The target was small, acid-soluble spore protein H from Bacillales, or possibly one domain of it: MNTQRAKEIAESPRMIHVTYNGMPIFIQHVDEEQDMARIYPLDNPEHEQEVPVRQLKEENKEHF

The starting binder was this nanobody, numbered sequentially along its chain: AVQLQASGGGFVQPGGSLRLSCAASGFTVYIYTTGWFRQAPGKEREFVSAIRAKIYRTYYADSVKGRFTISRDNSKNTVYLQMNSLRAEDTATYYCAAVKYDPLEVTDPSEYDYWGQGTQVTVSS

Structure prediction before any mutation:
């Protein structure tokens, strides 16, 4: 996805369905200057990592 | 024992200010999303404000934007709600609530697992 959309998703009060390599994740923060996002897996919230925003995929569902 | 203690309510004139505190014990507020909700007599509980776990991402109901500010002090294990420019419509019992990490919908009171007892805010001329 693009960085602007990732930032919109991160700022939403509702959790938008996003995957990283097929794994459902939550976007905590988006670094717009480096196009990086800090994320965590929904089933393992202690495992935070930074990944390129372009590797994140918004799914077609509006809910989770 | 997980507990939330809401405090700081009182009587205030319109245009006045109050600061509510939500002190937590038995868990660390840093890894919890904390929300403020309010309920006036005969009305449904409504969302006021929230701050997400781990980051300073905040949300406000439209009726309080620009007047209320939520904050978190990890060293005191406490979340605050600074209420400025108070109006009669802000009169309610205010509740703080918490859920670990992040809820599916920040504004939904059913998403929160732990609730403090309320603190009364009365705005009257």
């Amino acid at each position: 996805m693009n960085t602007q959309r990732a930032k919109e998703i991160a700022e939403s009060p509702r959790m938008i369905h996003v995957t990283y390599n097929g794994m459902p994740i939550f976007i905590q923060h988006v670094d717009e200057e480096q196009d990086m996002a800090r994320i965590y897996p929904l089933d393992n919230p202690e495992h935070e990592q930074e990944v390129p925003v372009r590797q994140l995929k918004e799914e077609n569902k509006e809910h989770f | 024992a997980v507990q939330l203690q809401a405090s700081g309510g009182g009587f205030v004139q319109p245009g006045g200010s109050l600061r509510l505190s939500c002190a937590a014990s038995g868990f660390t507020v840093y890894i919890y999303t904390t929300g403020w909700f309010r309920q006036a007599p005969g009305k449904e509980r409504e969302f006021v404000s929230a701050i997400r776990a781990k980051i300073y991402r905040t949300y406000y109901a439209d009726s309080v934007k620009g007047r209320f500010t939520i904050s978190r002090d990890n060293s005191k294990n406490t979340v605050y709600l600074q209420m400025n420019s108070l109006r009669a419509e802000d009169t309610a019992t205010y509740y703080c609530a918490a859920v670990k990490y992040d809820p599916l919908e920040v504004t939904d009171p059913s998403e929160y697992d732990y609730w403090g007892q309320g603190t009364q805010v009365t705005v009257s001329s």

Every structure and every effect on binding described here was computed, and none was measured in an experiment.

The first trial put isoleucine in place of Leu104, in the binder's CDR3. The leucine had rested against the target's Met15 and Phe64, with a backbone-to-backbone hydrogen bond to Met15. The replacement was predicted to leave the stability of the complex essentially unchanged, so the starting design remained the running best. Isoleucine kept only the backbone bond, which suggested that leucine's packing had contributed little.

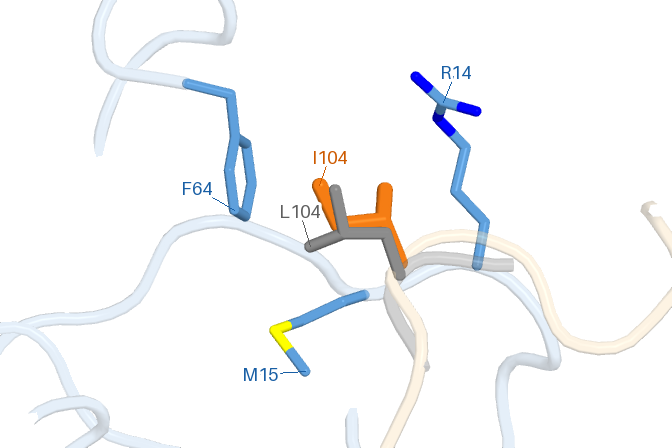
Isoleucine (orange) in place of Leu104 (gray), with the target's Arg14, Met15 and Phe64 in blue. Throughout, dashed lines are the polar contacts of just the one model drawn; the text counts only contacts that most of the models share.

Next came lysine in place of Arg52, in CDR2. This arginine had hydrogen-bonded to the target's backbone at Ser12 and Pro13 while lying against Phe26. Lysine was predicted to destabilize the complex severely. No reliable binding pose emerged, so positive charge alone apparently could not stand in for arginine's flat, hydrogen-bonding guanidinium group.

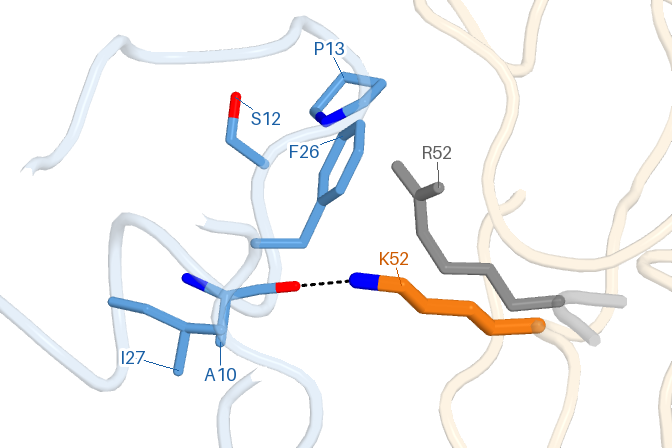
Lysine in place of Arg52, with target residues including Ser12, Pro13 and Phe26.

The third trial tested lysine in place of Leu104, the residue beside the target's Met15 and Phe64. It was predicted to stabilize the complex, and this variant became the running best. Lysine kept the backbone bond and the Phe64 contact but no longer packed against Met15. No new contact explained the gain, though a positive charge may have suited this generally acidic target.

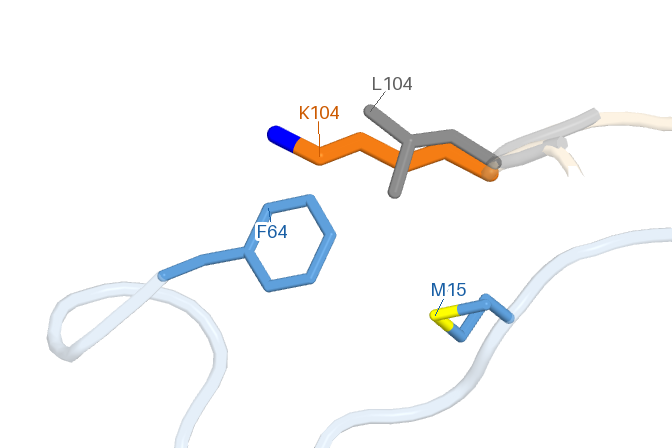
Lysine in place of Leu104, with the target's Met15 and Phe64.

With Lys104 carried forward, valine went in place of Ile55, a CDR2 residue that had leaned on the target's Gln28. The replacement was predicted to stabilize the complex and joined the running best. Valine touched the same glutamine, so perhaps the shorter branched side chain simply fitted more comfortably.

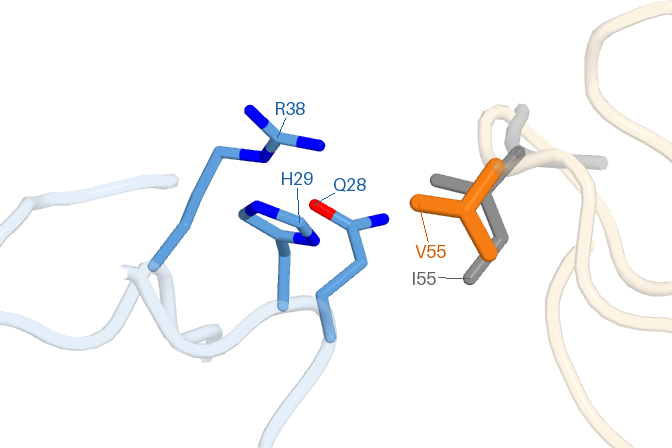
Valine in place of Ile55, with the target's Gln28, His29 and Arg38.

The fifth trial put glutamine in place of Arg57, also in CDR2. The arginine had bridged the target's Ala10 and Gln28 through hydrogen bonds to their backbones, and had lain along Ala10 and Glu11. The prediction was a greatly destabilized complex. The binder could no longer be placed with confidence, plausibly because glutamine was too short to span those sites.

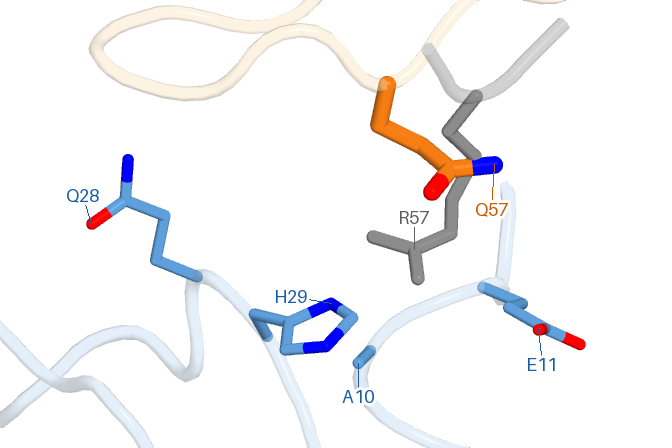
Glutamine in place of Arg57, with the target's Ala10, Glu11, Gln28 and His29.

Back in CDR3, glutamine was tried in place of Lys104, which had touched the target's Phe64 and bonded to the Met15 backbone. This was predicted to destabilize the complex sharply. The backbone bond survived, while the packing shifted from Phe64 to Met15. Losing the charge, the Phe64 contact or both could have been responsible.

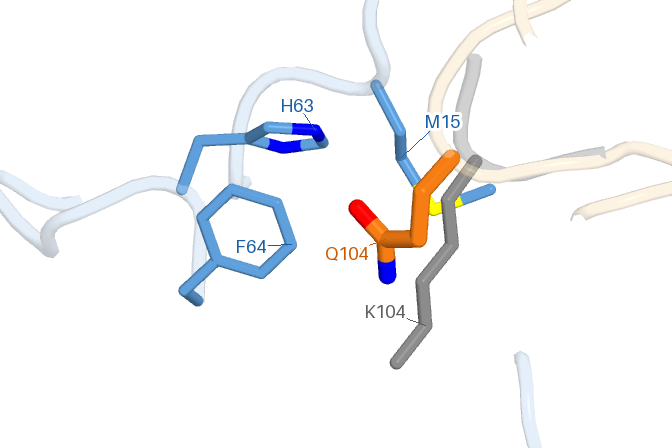
Glutamine in place of Lys104, with the target's Met15, His63 and Phe64.

The seventh trial introduced asparagine in place of Val55, the neighbor of the target's Gln28. Relative to the running best, it was predicted to destabilize the complex. Asparagine found no lasting partner, and the binder's Tyr56 settled against Gln28 instead. A polar side chain seemed a poor substitute for valine's nonpolar surface, even at a similar size.

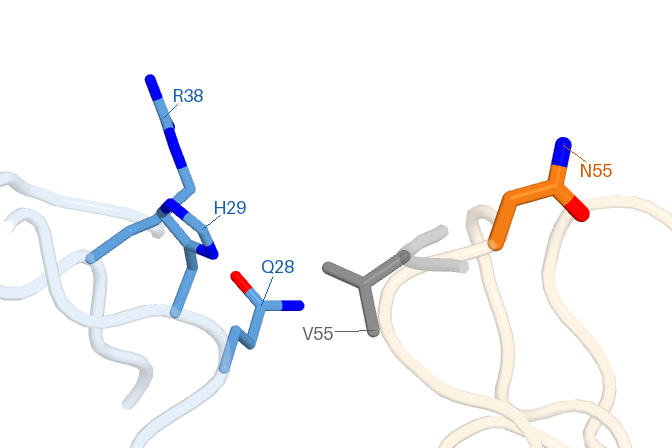
Asparagine in place of Val55, with the target's Gln28, His29 and Arg38.

Then came asparagine in place of Arg57, the bridge between the target's Ala10 and Gln28. A large destabilization was predicted. Asparagine held only the bond to the Ala10 backbone. The binder's Tyr59 also lost its hydrogen bonds to the target backbone at Glu11 and Ser12, and Lys104 left the target's Phe64, although Glu105 gained contact with the target's Pro13. Arginine's long reach probably helped to seat other binder residues too.

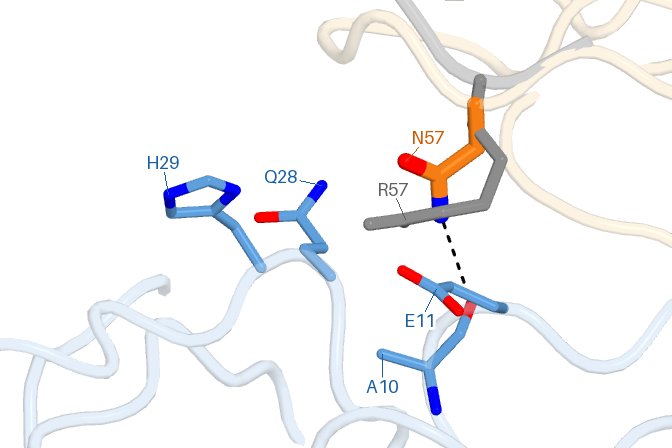
Asparagine in place of Arg57, with the target's Ala10, Glu11, Gln28 and His29.

The ninth trial put methionine in place of Tyr101, a CDR3 residue that had sat against Pro45 in a target loop. Methionine was predicted to destabilize the complex strongly, and the model gave no dependable pose. Aromatic rings often stack well on proline, and a flexible chain may have lacked the necessary flat face.

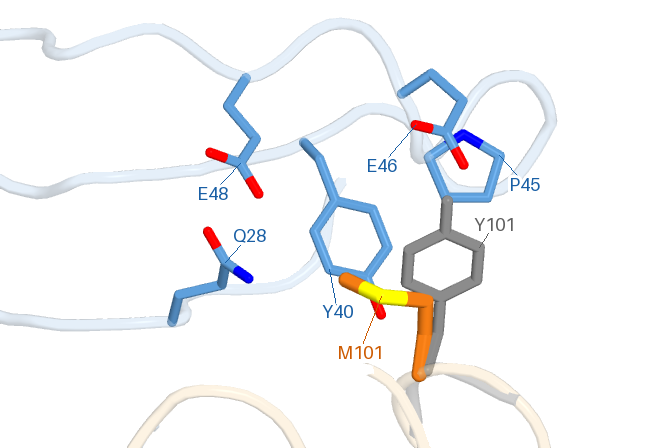
Methionine in place of Tyr101, with target residues including Tyr40, Pro45 and Glu46.

The next replacement was tryptophan in place of Arg52, whose target partners had been Ser12, Pro13 and Phe26. The complex was predicted to be far less stable. With no trustworthy pose to inspect, a likely reason was that the bulky ring could not reproduce arginine's bonds to the backbone.

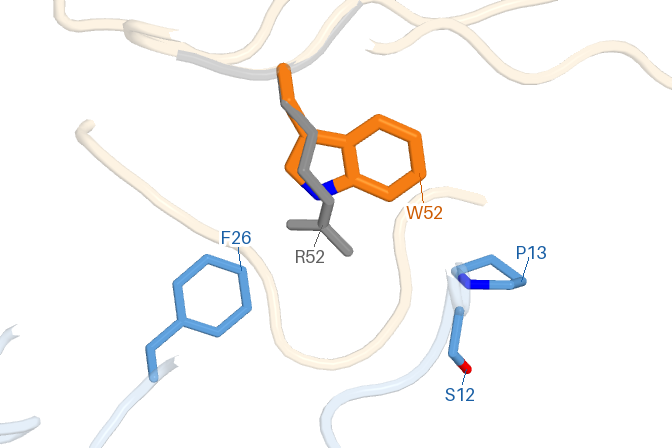
Tryptophan in place of Arg52, overlaid on the earlier design's pose, with the target's Ser12, Pro13 and Phe26.

In the eleventh trial, glutamine stood in place of Val55, which had packed against the target's Gln28. It was predicted to destabilize the complex greatly. Glutamine only grazed the target's Phe26 and Gln28, and the binder's Lys54 lost its packing against the target's Glu48. Extra length combined with polarity may have unsettled this part of CDR2.

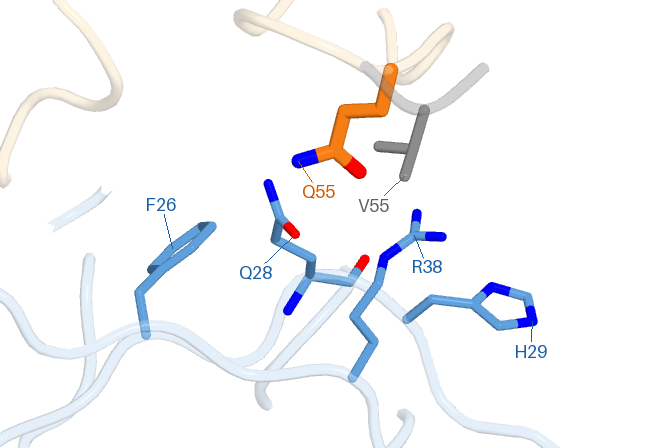
Glutamine in place of Val55, with the target's Phe26, Gln28, His29 and Arg38.

Serine was then tested in place of Arg52, which had linked the target's Ser12 and Pro13 with Phe26. The replacement was predicted to destabilize the complex severely, and it left the binding arrangement uncertain. Serine could donate a hydrogen bond, but presumably fell well short of arginine's partners.

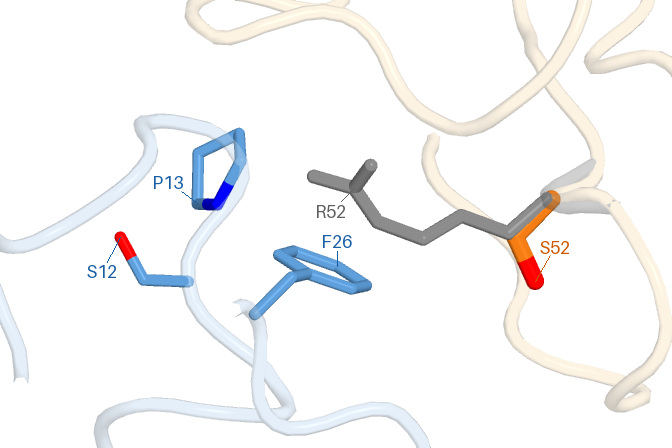
Serine in place of Arg52, overlaid on the earlier design's pose, with the target's Ser12, Pro13 and Phe26.

The thirteenth trial put valine in place of Pro103, a CDR3 residue that had only brushed the target's Met15. Valine was predicted to destabilize the complex heavily, and no convincing pose was found. So faint a contact could hardly explain this. More likely, proline's ring had held the loop in a shape that positioned its neighbors.

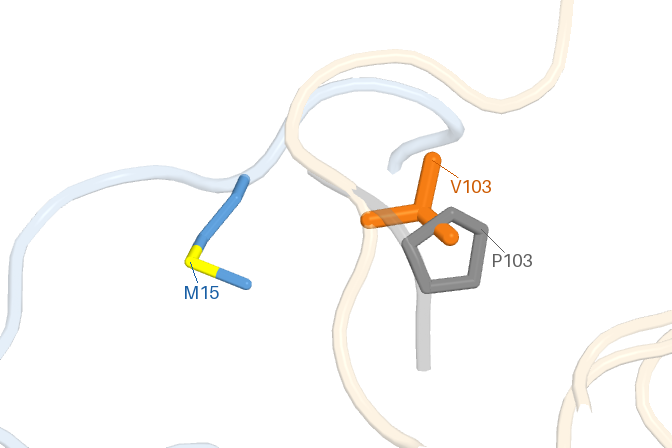
Valine in place of Pro103, with the target's Met15.

Farther along CDR3, tryptophan went in place of Val106. The valine had nestled against the target's Pro13, with a hydrogen bond joining their backbones. The predicted result was a much less stable complex, without a well-defined pose. The large ring may have kept the backbones from approaching closely enough to pair.

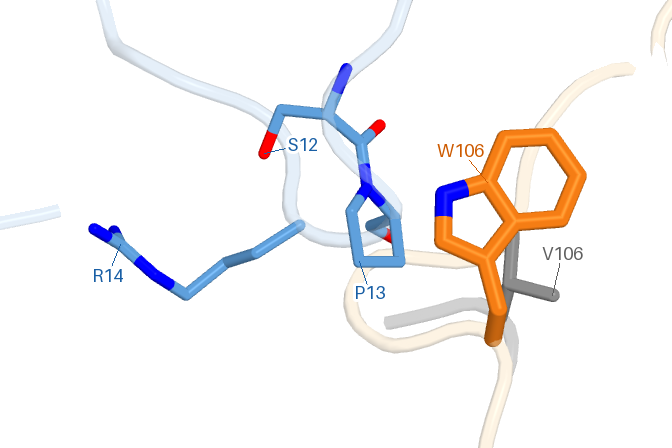
Tryptophan in place of Val106, overlaid on the earlier design's pose, with the target's Ser12, Pro13 and Arg14.

The fifteenth trial used isoleucine in place of Asp102, a CDR3 residue that had touched the target's Phe26 and hydrogen-bonded to Tyr40. It was predicted to destabilize the complex strongly. Yet isoleucine packed against the target's Met15, Phe26 and Tyr40, while the binder's Lys54 gained contact with Tyr40 and a bond to the target's Pro45 backbone. These additions apparently could not repay the loss of aspartate's hydrogen bond.

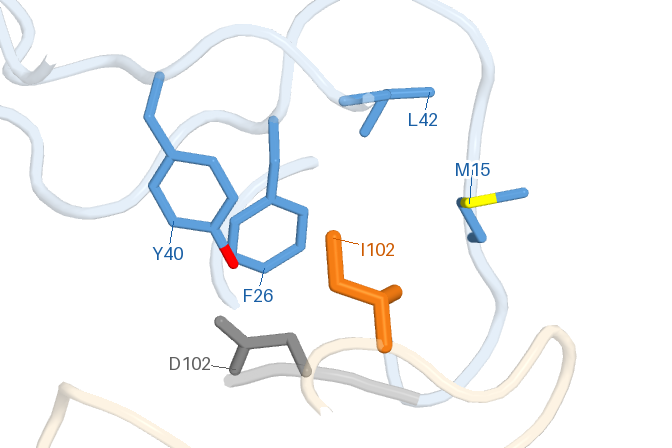
Isoleucine in place of Asp102, with the target's Met15, Phe26, Tyr40 and Leu42.

Tyrosine followed in place of Asp102, at the same site beside the target's Phe26 and Tyr40. It too was predicted to destabilize the complex greatly, and this time the binder's position was unresolved. Tyrosine offered a hydrogen-bonding hydroxyl, but probably on too large a side chain for that space.

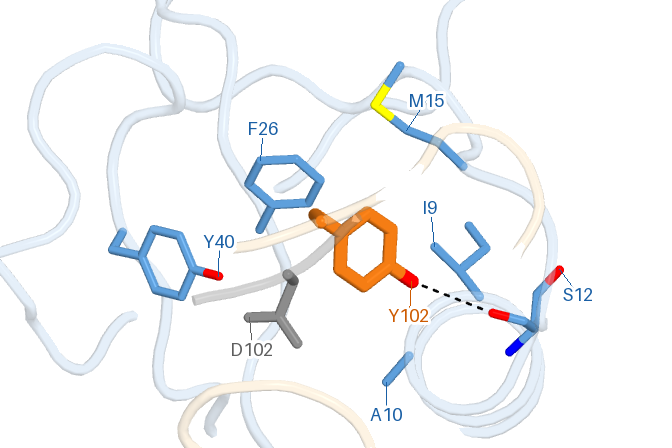
Tyrosine in place of Asp102, with target residues including Met15, Phe26 and Tyr40.

The seventeenth trial put glutamate in place of Lys104, reversing the charge of a residue that had contacted the target's Phe64 and the Met15 backbone. This was predicted to destabilize the complex sharply. Like glutamine, glutamate kept the backbone bond and traded Phe64 for packing against Met15. Since both fared badly, losing lysine probably mattered beyond any repulsion from the new acid. A hydrogen bond gained between the binder's Lys54 and the target's Pro45 backbone did not compensate.

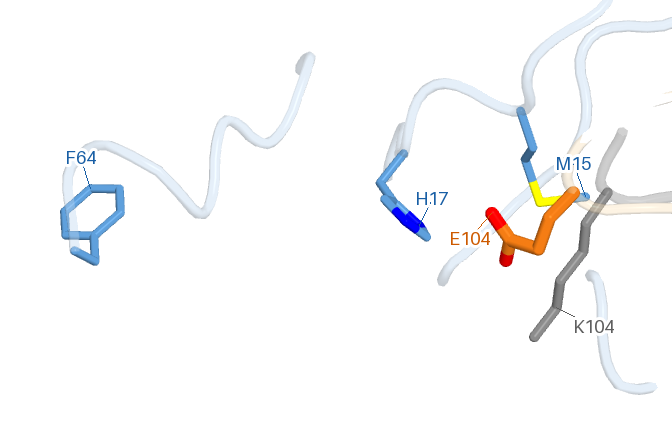
Glutamate in place of Lys104, with the target's Met15, His17 and Phe64.

Next was leucine in place of Thr107, a CDR3 residue with no persistent contact on the target. Leucine was predicted to stabilize the complex and was carried into the running best. It reached the target's Pro13, and covering more of that nonpolar ring plausibly supplied the gain. The binder's Lys104 meanwhile let go of the target's Phe64, a hint that this contact had not been lysine's main contribution.

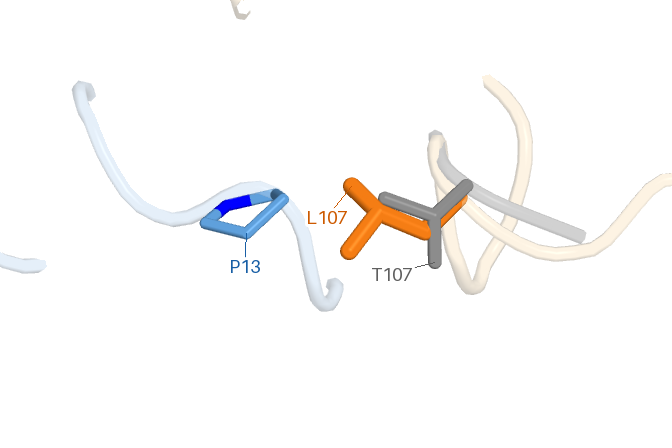
Leucine in place of Thr107, with the target's Pro13.

The nineteenth trial put leucine in place of Val55, which still rested on the target's Gln28. The replacement was predicted to destabilize the complex and was not kept. Leucine touched Gln28 as well, so the contacts did not explain the difference. Together with the isoleucine comparison, it suggested that the site preferred a smaller nonpolar residue.

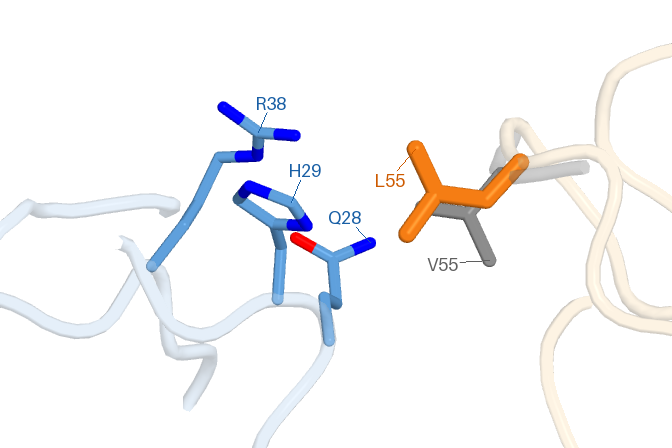
Leucine in place of Val55, with the target's Gln28, His29 and Arg38.

The best design overall carried Val55, Lys104 and Leu107. Its interface was modelled with confidence, and its complex was predicted to be far more stable than that of the starting design.

Its sequence was: AVQLQASGGGFVQPGGSLRLSCAASGFTVYIYTTGWFRQAPGKEREFVSAIRAKVYRTYYADSVKGRFTISRDNSKNTVYLQMNSLRAEDTATYYCAAVKYDPKEVLDPSEYDYWGQGTQVTVSS

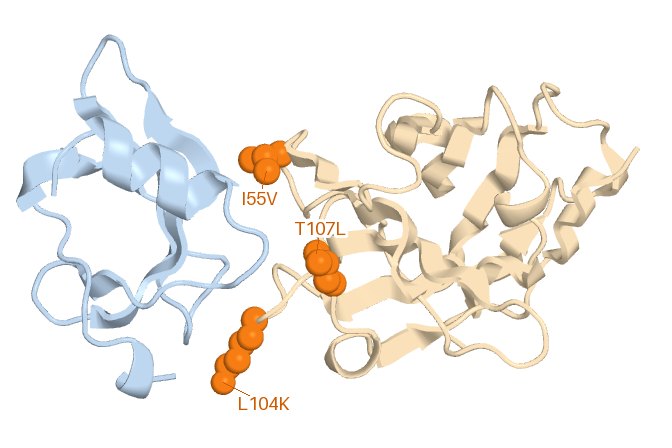
The whole final complex, with the target in pale blue, the binder in pale orange and the side chains that differ from the start as orange spheres.

So what did this target want from a binder? The predictions favored hydrogen bonds to its exposed backbone between Ala10 and Met15, supplied by the binder's Arg52, Arg57 and Tyr59 and by the main chain of Lys104 and Val106. Neither arginine tolerated any replacement tried. Elsewhere they favored a short, polar Asp102 facing the target's Tyr40, an aromatic Tyr101 on the target's Pro45, and Pro103, probably for loop shape. The binder's Lys54 formed a salt bridge with the target's Glu48, and Glu105 lay against the target's Arg14, but these binder residues, like Tyr59, were never varied.

Around that core, the predictions favored a small nonpolar side chain at binder position 55, a positively charged lysine at 104, a compact valine at 106 and a leucine at 107 to cover the target's Pro13. They argued against polar or longer residues at 55, glutamine or glutamate at 104, bulky rings at 52, 102 or 106, and giving up the hydrogen bond at 102 for extra packing.